The target is a polymerase beta nucleotidyltransferase domain-containing protein from Thermoprotei.

Target sequence: MESIDILKGKKLFHVTEDLKRRVLETLRRRLRRERRILIAIVFGGFIDSSFTRDVDVAVYLRDPRDIIEDYGYVEDLGRRLSIEIGLPVDIVVLNHALDSILNRALVHGKPIVVKDWRLYYGLRMLAIEQKKLFHRLYFSKNK

Starting minibinder: DDDDDDEGKKAMKQVIVKLYEELLERVMDLLDERMEEELKNAKPEDREKIRKEYELKAKKLRRYLFKQLLFGLDEVDRQN

The predicted pose of the binder on its target:
């Protein structure tokens, strides 16, 4: 029996293979229907760990607006998905995200919706090259 | 050599923090501008409601951006 009540801020969930399969299937189905979403990627602890507090999703939008409006869109979408899935779902908009998120999501994440594969691979290659550049600039003494 | 890796990670983290701070400042400024515009057109009885709504928006946006910072810092720690 696992109880995390004493340790709270947030509930910790065990990511079983069944839970992962169910959540990914639901996210694929729901996010594919979103006209504004060209790419959706699951990343973070849900993919990388046996235990997580939430499901992190990165999306790339077809017609980005400003960060406040697009955050409003994905905040509402994440809230509705959280109810359906039974786990907190946090959605970040790649169009406005800090470059450090691009690497974590595009290189190490699992793509679940890709409506434009040339865009996806282009973004992923940019993230990889930026990671290489940062490594060269800040770790050059280790060559 | 471990010292050189730590200096590289520290430098990368400092850049990430600075980019986060600049983004946060721009977003909060934009949010303030929108609140002021909405307040200009508001009835006096609605002004406190509007301020509270924007206070909640600001809190949510700060958390959203802060989570991006945390992912960025964690990614640096994953470097070898």
């Amino acid at each position: 029996m696992e109880s995390i009540d004493i340790l709270k801020g947030k509930k910790l969930f065990h990511v079983t293979e069944d839970l992962k399969r169910r959540v990914l299937e639901t996210l694929r189905r729901r996010l594919r229907r979103e006209r504004r979403i060209l790419i959706a990627i699951v990343f973070g602890g849900f993919i990388d760990s046996s235990f997580t507090r939430d499901v992190d999703v990165a999306v790339y939008l077809r017609d980005p607006r400003d960060i406040i409006e697009d955050y409003g869109y994905v905040e509402d979408l994440g809230r509705r998905l959280s109810i359906e899935i039974g786990l907190p779902v946090d959605i970040v908009v790649l169009n406005h995200a800090l470059d450090s998120i691009l690497n974590r999501a595009l290189v190490h994440g699992k793509p679940i919706v890709v409506k434009d594969w040339r865009l996806y691979y282009g973004l992923r290659m940019l993230a990889i090259e930026q990671k290489k550049l940062f490594h060269r600039l800040y770790f050059s003494k280790n060559k | 050599d471990d010292d050189d890796d730590d200096e590289g990670k520290k430098a990368m983290k400092q850049v990430i923090v600075k980019l986060y701070e600049e983004l946060l400042e721009r977003v909060m400024d934009l949010l303030d501008e929108r609140m002021e515009e909405e307040l200009k057109n508001a009835k006096p009885e609605d002004r406190e409601k509007i301020r509270k709504e924007y206070e909640l928006k600001a809190k949510k946006l700060r958390r959203y951006l802060f989570k991006q910072l945390l992912f960025g810092l964690d990614e640096v720690d994953r470097q070898n």

Every structure and binding outcome here is computed rather than measured.

## Trial 1

The binder changes lysine 60 to phenylalanine, glutamate 75 to histidine and asparagine 80 to histidine. Lys60 and Glu75 form salt bridges with target Glu75 and Lys131 respectively; Asn80 has no steady partner. Would this variant beat the starting design, our baseline?

Prediction: Probably not; it falls short. Both bridges disappear, a possible cause, though His75 hydrogen-bonds to target Asn103.

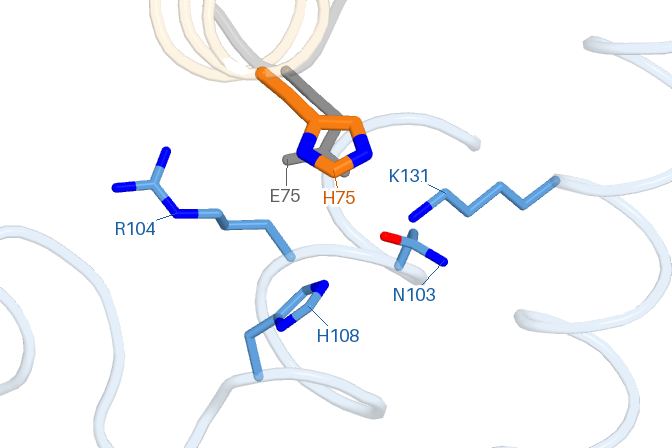
Glutamate 75 to histidine near target Asn103 and Lys131, with the old side chain gray, the new orange and target residues blue. These views use one predicted model apiece and draw its polar contacts as dashes; some don't hold up in repeat predictions, and the text doesn't count them.

## Trial 2

Alanine 11 goes to arginine, isoleucine 16 to aspartate and glutamine 79 to arginine. The originals touch target Tyr138, Ser100 and Lys131 respectively. Does predicted binding strengthen or weaken?

Prediction: It weakens. All three contacts fade, and Arg11 sits near target Lys141, which may repel it.

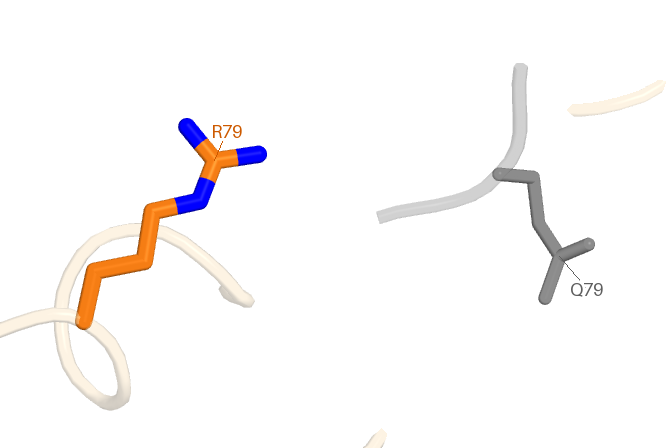
Glutamine 79 to arginine, the old binder overlaid on the new pose, with no target residue close enough to draw.

## Trial 3

Alanine 11 to isoleucine and valine 27 to isoleucine enlarge side chains resting on target Tyr138 and Ile67. Would the binder lose grip?

Prediction: Yes, its grip loosens. Both keep their partners, so the contacts leave this unexplained.

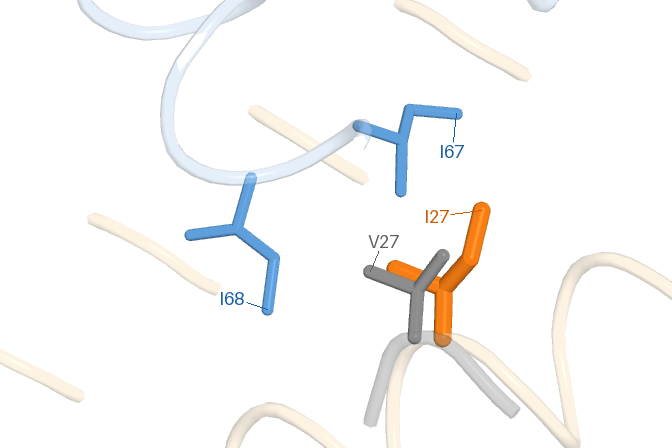
Valine 27 to isoleucine beside target Ile67 and Ile68.

## Trial 4

Leucine 30 to valine and leucine 31 to glutamine alter residues on target Ile68, while glutamate 75 to proline replaces target Lys131's partner. Which way does predicted binding move?

Prediction: Sharply downward. Val30 and Gln31 still reach Ile68, but Pro75 makes no steady contact. Proline lacks a backbone amide hydrogen and may disrupt the second helix.

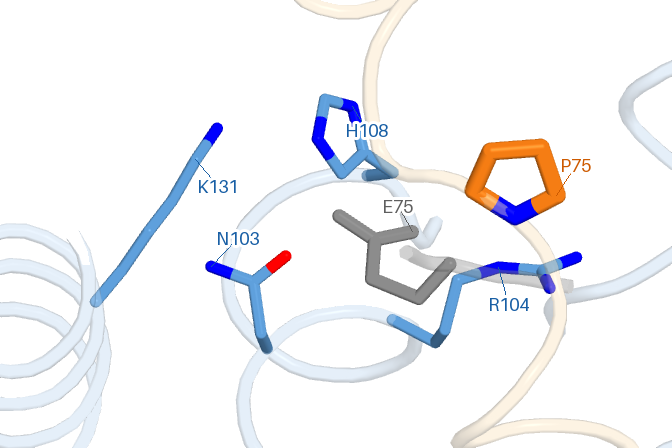
Glutamate 75 to proline near target Arg104 and Lys131.

## Trial 5

Leucine 30 goes to lysine, leucine 31 to methionine and leucine 61 to phenylalanine. The first two touch target Ile68, the third target Tyr71. Would this outdo the baseline?

Prediction: Probably not; they are about even. Those contacts persist, and Phe61 adds target Ile67. Long lysine and methionine chains can plausibly cover Ile68 much as leucine does.

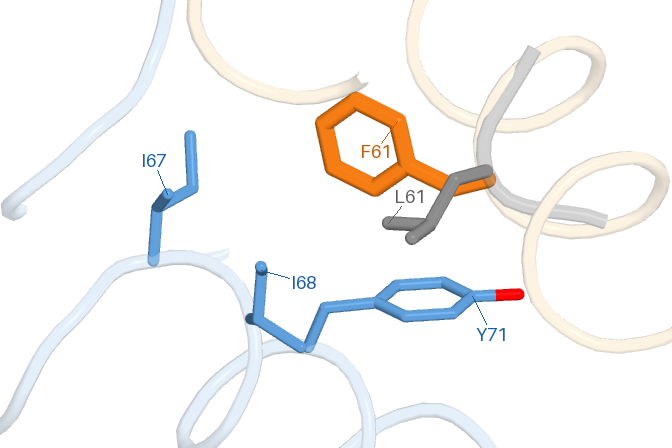
Leucine 61 to phenylalanine beside target Ile67 and Tyr71.

## Trial 6

Glutamine 68 to leucine comes with glutamine 79 to aspartate. Gln68 nestles against target Val92, Ala97 and Ile101 and hydrogen-bonds to target Leu98's backbone; Gln79 touches target Lys131. Is stronger or weaker binding expected?

Prediction: Much weaker. Leu68 loses Ala97 and the hydrogen bond, and Asp79 only grazes Lys131. Leucine's side chain cannot satisfy a polar backbone group, a likely cost.

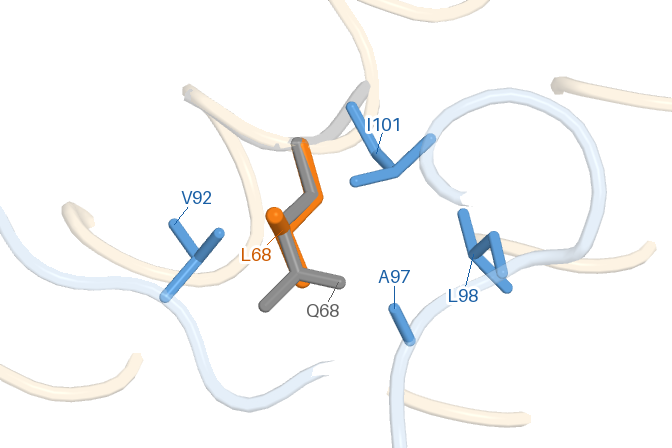
Glutamine 68 to leucine among target Val92, Ala97, Leu98 and Ile101.

## Trial 7

Methionine 12 goes to glutamate and lysine 60 to glutamate. Met12 lies on target Phe134, Tyr138 and Phe139; Lys60 touches target Tyr71 and pairs with target Glu75. Would the grip slip?

Prediction: No, it stays about the same. Glu12 keeps Phe134 and gains a salt bridge to target Lys131, perhaps offsetting lost contacts. Glu60 keeps only Tyr71, suggesting its old bridge is dispensable.

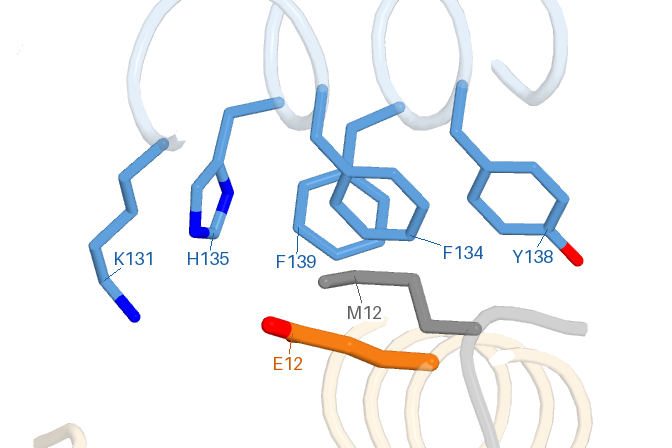
Methionine 12 to glutamate near target Lys131, Phe134, Tyr138 and Phe139.

## Trial 8

The substitutions are tyrosine 64 to glycine, leucine 69 to phenylalanine and glycine 72 to alanine. Tyr64 packs against target Tyr71 and Val92 and hydrogen-bonds to target Val93's backbone; the others brush target Leu98 and Ser100. In which direction does predicted binding go?

Prediction: Steeply down, with no reliable placement of the binder. The main suspect is Gly64, which removes an anchoring ring and favors helices poorly.

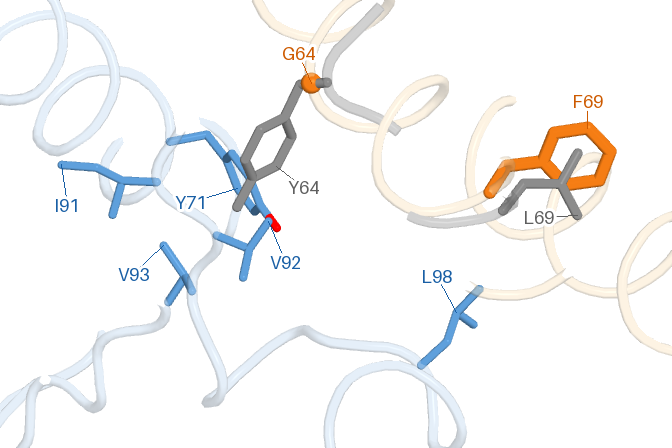
Tyrosine 64 to glycine and leucine 69 to phenylalanine near target Tyr71, Val92, Val93 and Leu98.

## Trial 9

Valine 15 to threonine and phenylalanine 71 to histidine accompany glutamine 68 to leucine. Val15 touches target Tyr138, Gln68 bonds to target Leu98, and Phe71 contacts target Phe43, Gly44, Asp56, Ile101 and Arg104. Would this surpass the baseline?

Prediction: Probably not; it falls far short. Thr15 hydrogen-bonds to Tyr138, and His71 touches Phe43, Asp56 and target Leu102. Leu68 again lacks the backbone bond, possibly a shared cause with trial 6.

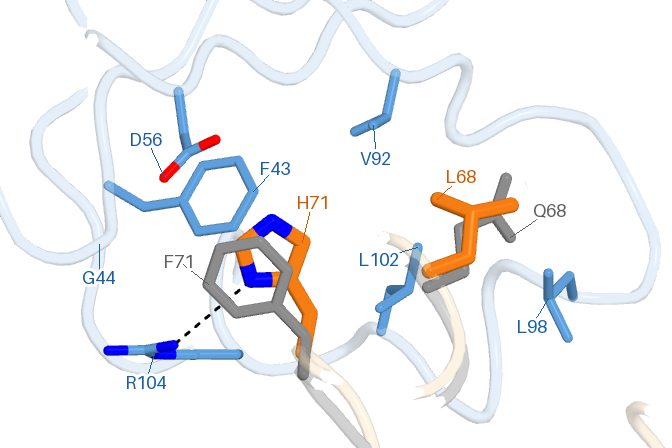
Phenylalanine 71 to histidine and glutamine 68 to leucine near target Phe43, Asp56, Leu98 and Leu102.

## Trial 10

Aspartate 1 goes to serine and aspartate 5 to isoleucine. Asp1 has no steady partner, and Asp5 skims target Phe139. Should binding strengthen or weaken?

Prediction: Neither; it stays about level. Ile5 settles on Phe139, but this contact is perhaps too peripheral to matter.

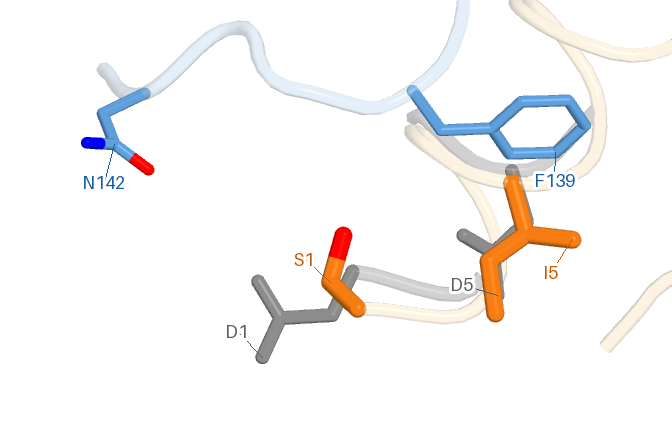
Aspartate 5 to isoleucine and aspartate 1 to serine, with target Phe139 and Asn142.

## Trial 11

Leucine 19 goes to valine, leucine 30 to methionine and glutamine 68 to methionine. Leu19 grazes target Leu98, Leu30 touches target Ile68, and Gln68 bonds to Leu98's backbone. Would the hold loosen?

Prediction: Yes, it loosens. Met30 adds target Asp66, and Met68 keeps glutamine's neighbors without its hydrogen bond. Binder Leu23 also leaves Leu98. Filling the pocket seems insufficient.

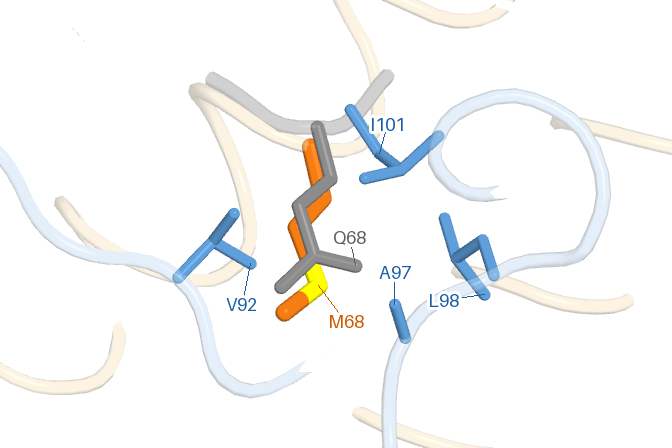
Glutamine 68 to methionine among target Val92, Ala97, Leu98 and Ile101.

## Trial 12

The substitutions are leucine 19 to glutamate, lysine 57 to leucine and phenylalanine 71 to glutamine. Leu19 brushes target Leu98, Lys57 has no steady partner, and Phe71 sits among target Phe43, Gly44, Asp56, Ile101 and Arg104. Where does predicted binding head?

Prediction: Upward, and all three substitutions enter the baseline. Glu19 hydrogen-bonds to target Asp99's backbone despite their like charges, and Leu57 packs against target Tyr71. Gln71 keeps Ile101, hydrogen-bonds to Asp56 and makes a backbone hydrogen bond with Arg104. An amide may suit this partly charged site, though the credit cannot be divided.

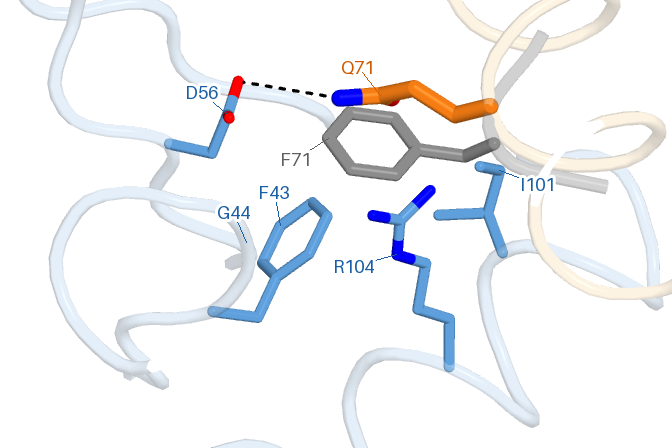
Phenylalanine 71 to glutamine near target Phe43, Asp56, Ile101 and Arg104.

## Trial 13

Leucine 65 goes to tyrosine and glutamate 75 to alanine. Leu65 skims target Ile67, while Glu75 now pairs with target Arg104 and hydrogen-bonds to target His108. Would this beat the baseline?

Prediction: Probably not; they roughly tie. Tyr65 rests on Ile67 and hydrogen-bonds to target His96's backbone, perhaps compensating for the bonds Ala75 gives up.

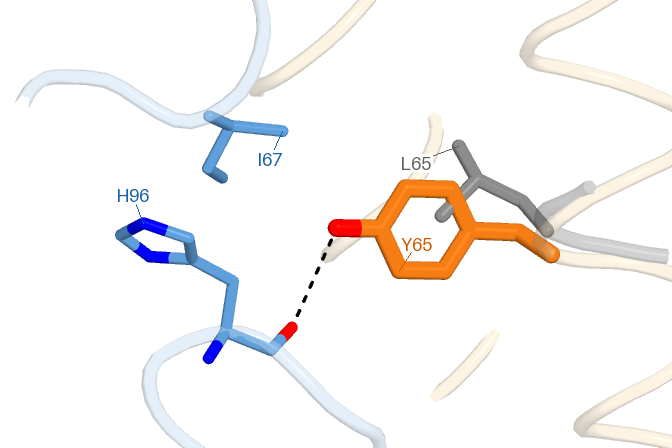
Leucine 65 to tyrosine beside target Ile67 and His96.

## Trial 14

Methionine 12 to glutamate is paired with glutamine 68 to serine. Met12 covers target Phe134 and Phe139; Gln68 fills its pocket and bonds to target Leu98. Does predicted binding grow stronger or weaker?

Prediction: Far weaker, and the binder shifts. Glu12 again pairs with target Lys131, while Ser68 retains only target Ile101. Since trial 7 tolerates Glu12, suspicion falls on serine, probably too short for the pocket.

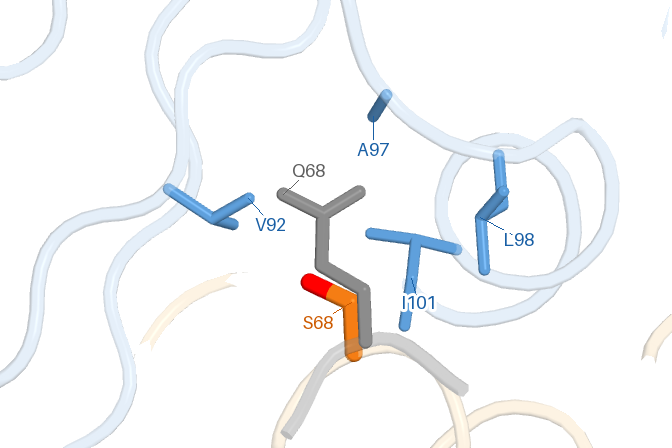
Glutamine 68 to serine among target Val92, Ala97, Leu98 and Ile101.

## Trial 15

Leucine 30 goes to methionine, leucine 56 to glutamate and aspartate 74 to alanine. Leu30 touches target Asp66 and Ile68, Leu56 has no steady target partner, and Asp74 grazes target Arg104. Would the binder lose its hold?

Prediction: Yes, severely; no dependable binding arrangement emerges. The old contacts do not explain this, though Glu56 might disturb packing between the binder's own helices.

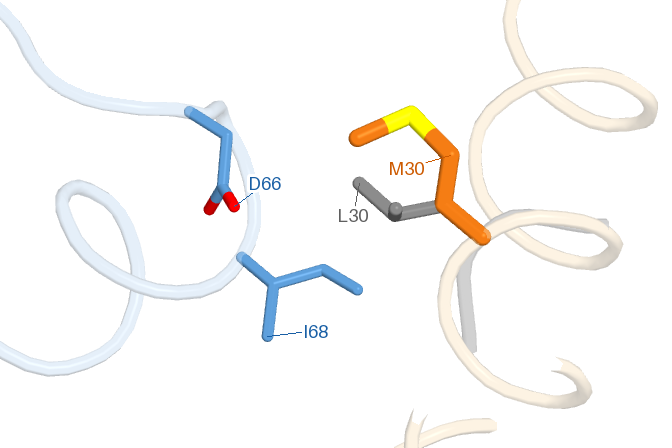
Leucine 30 to methionine, overlaid on the earlier design's pose, near target Asp66 and Ile68.

## Trial 16

Leucine 30 to tryptophan and glycine 72 to valine add bulk. Leu30 lies against target Asp66 and Ile68; Gly72 brushes target Ser100 and Ile101. Which way does predicted binding turn?

Prediction: Downward. Trp30 adds target Ile67 and Val72 packs more closely, but binder Ile16 loses Ser100 and binder Glu19 loses target Asp99. The bulk may push the first helix away.

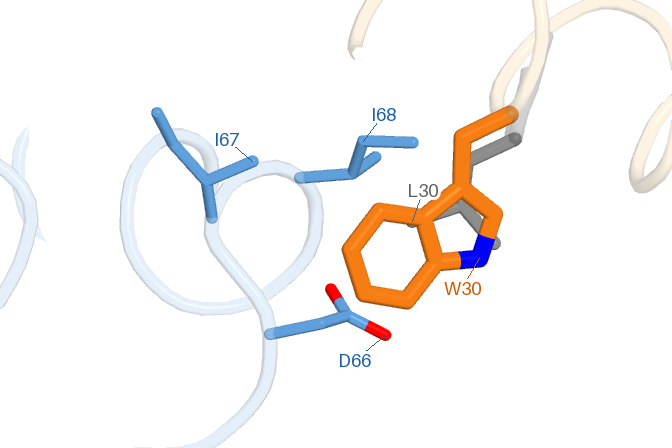
Leucine 30 to tryptophan beside target Asp66, Ile67 and Ile68.

## Trial 17

Leucine 31 goes to asparagine and arginine 34 to lysine. Both originals touch target Ile68, and Arg34 pairs with target Asp66. Would this outperform the baseline?

Prediction: Most likely, yes, and both substitutions are kept. Each still touches Ile68, and Lys34 bridges to both Asp66 and target Glu69. That second pairing plausibly helps, although Asn31 may contribute.

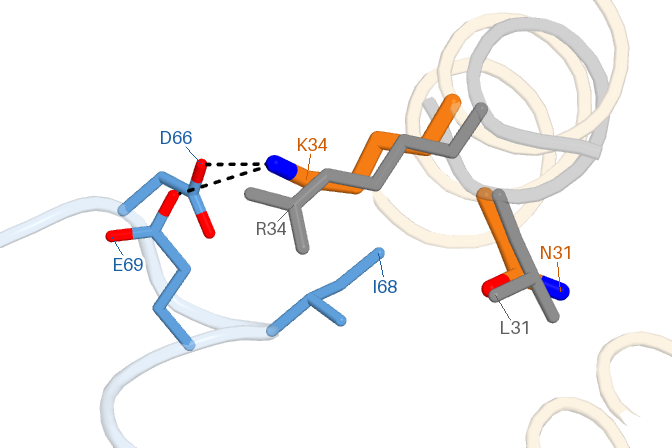
Arginine 34 to lysine and leucine 31 to asparagine near target Asp66, Ile68 and Glu69.

## What the target wants

The best design overall carries Glu19, Asn31, Lys34, Leu57 and Gln71, and is predicted to bind better than the start.

Final sequence: DDDDDDEGKKAMKQVIVKEYEELLERVMDLNDEKMEEELKNAKPEDREKIRKEYELLAKKLRRYLFKQLLQGLDEVDRQN

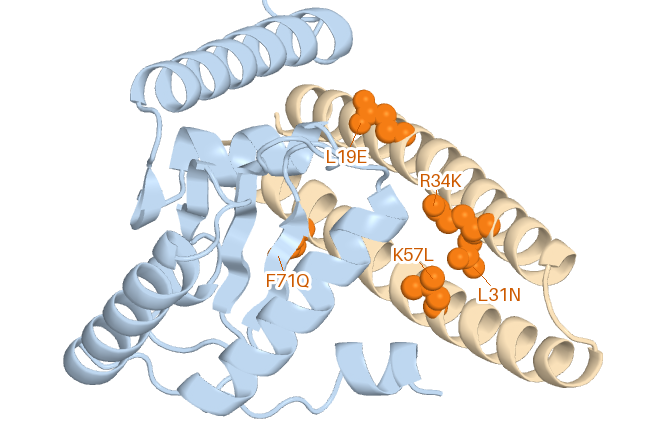
The final complex, target pale blue and binder pale orange, with side chains differing from the start as orange spheres.

The predictions favor a central pair of binder residues, Tyr64 and Gln68, that combine packing with hydrogen bonds to the backbone of target Val93 and Leu98. Every variant replacing either fares worse, though always alongside other substitutions.

Around them, the favored design places moderately sized nonpolar side chains at binder positions 27, 30, 57 and 61, covering target Ile67, Ile68 and Tyr71, and at 11, 12 and 15, facing target Phe134, Tyr138 and Phe139. Polar partners complete the modelled interface: binder Gln71 for target Asp56, Lys34 for target Asp66 and Glu69, Lys67 for target Asp54, Asp56 and Asp90, and Asp74 and Glu75 for target Arg104.

The predictions discourage glycine or proline substitutions in the second helix, nonpolar or short replacements for Gln68, and added bulk that displaces neighboring contacts.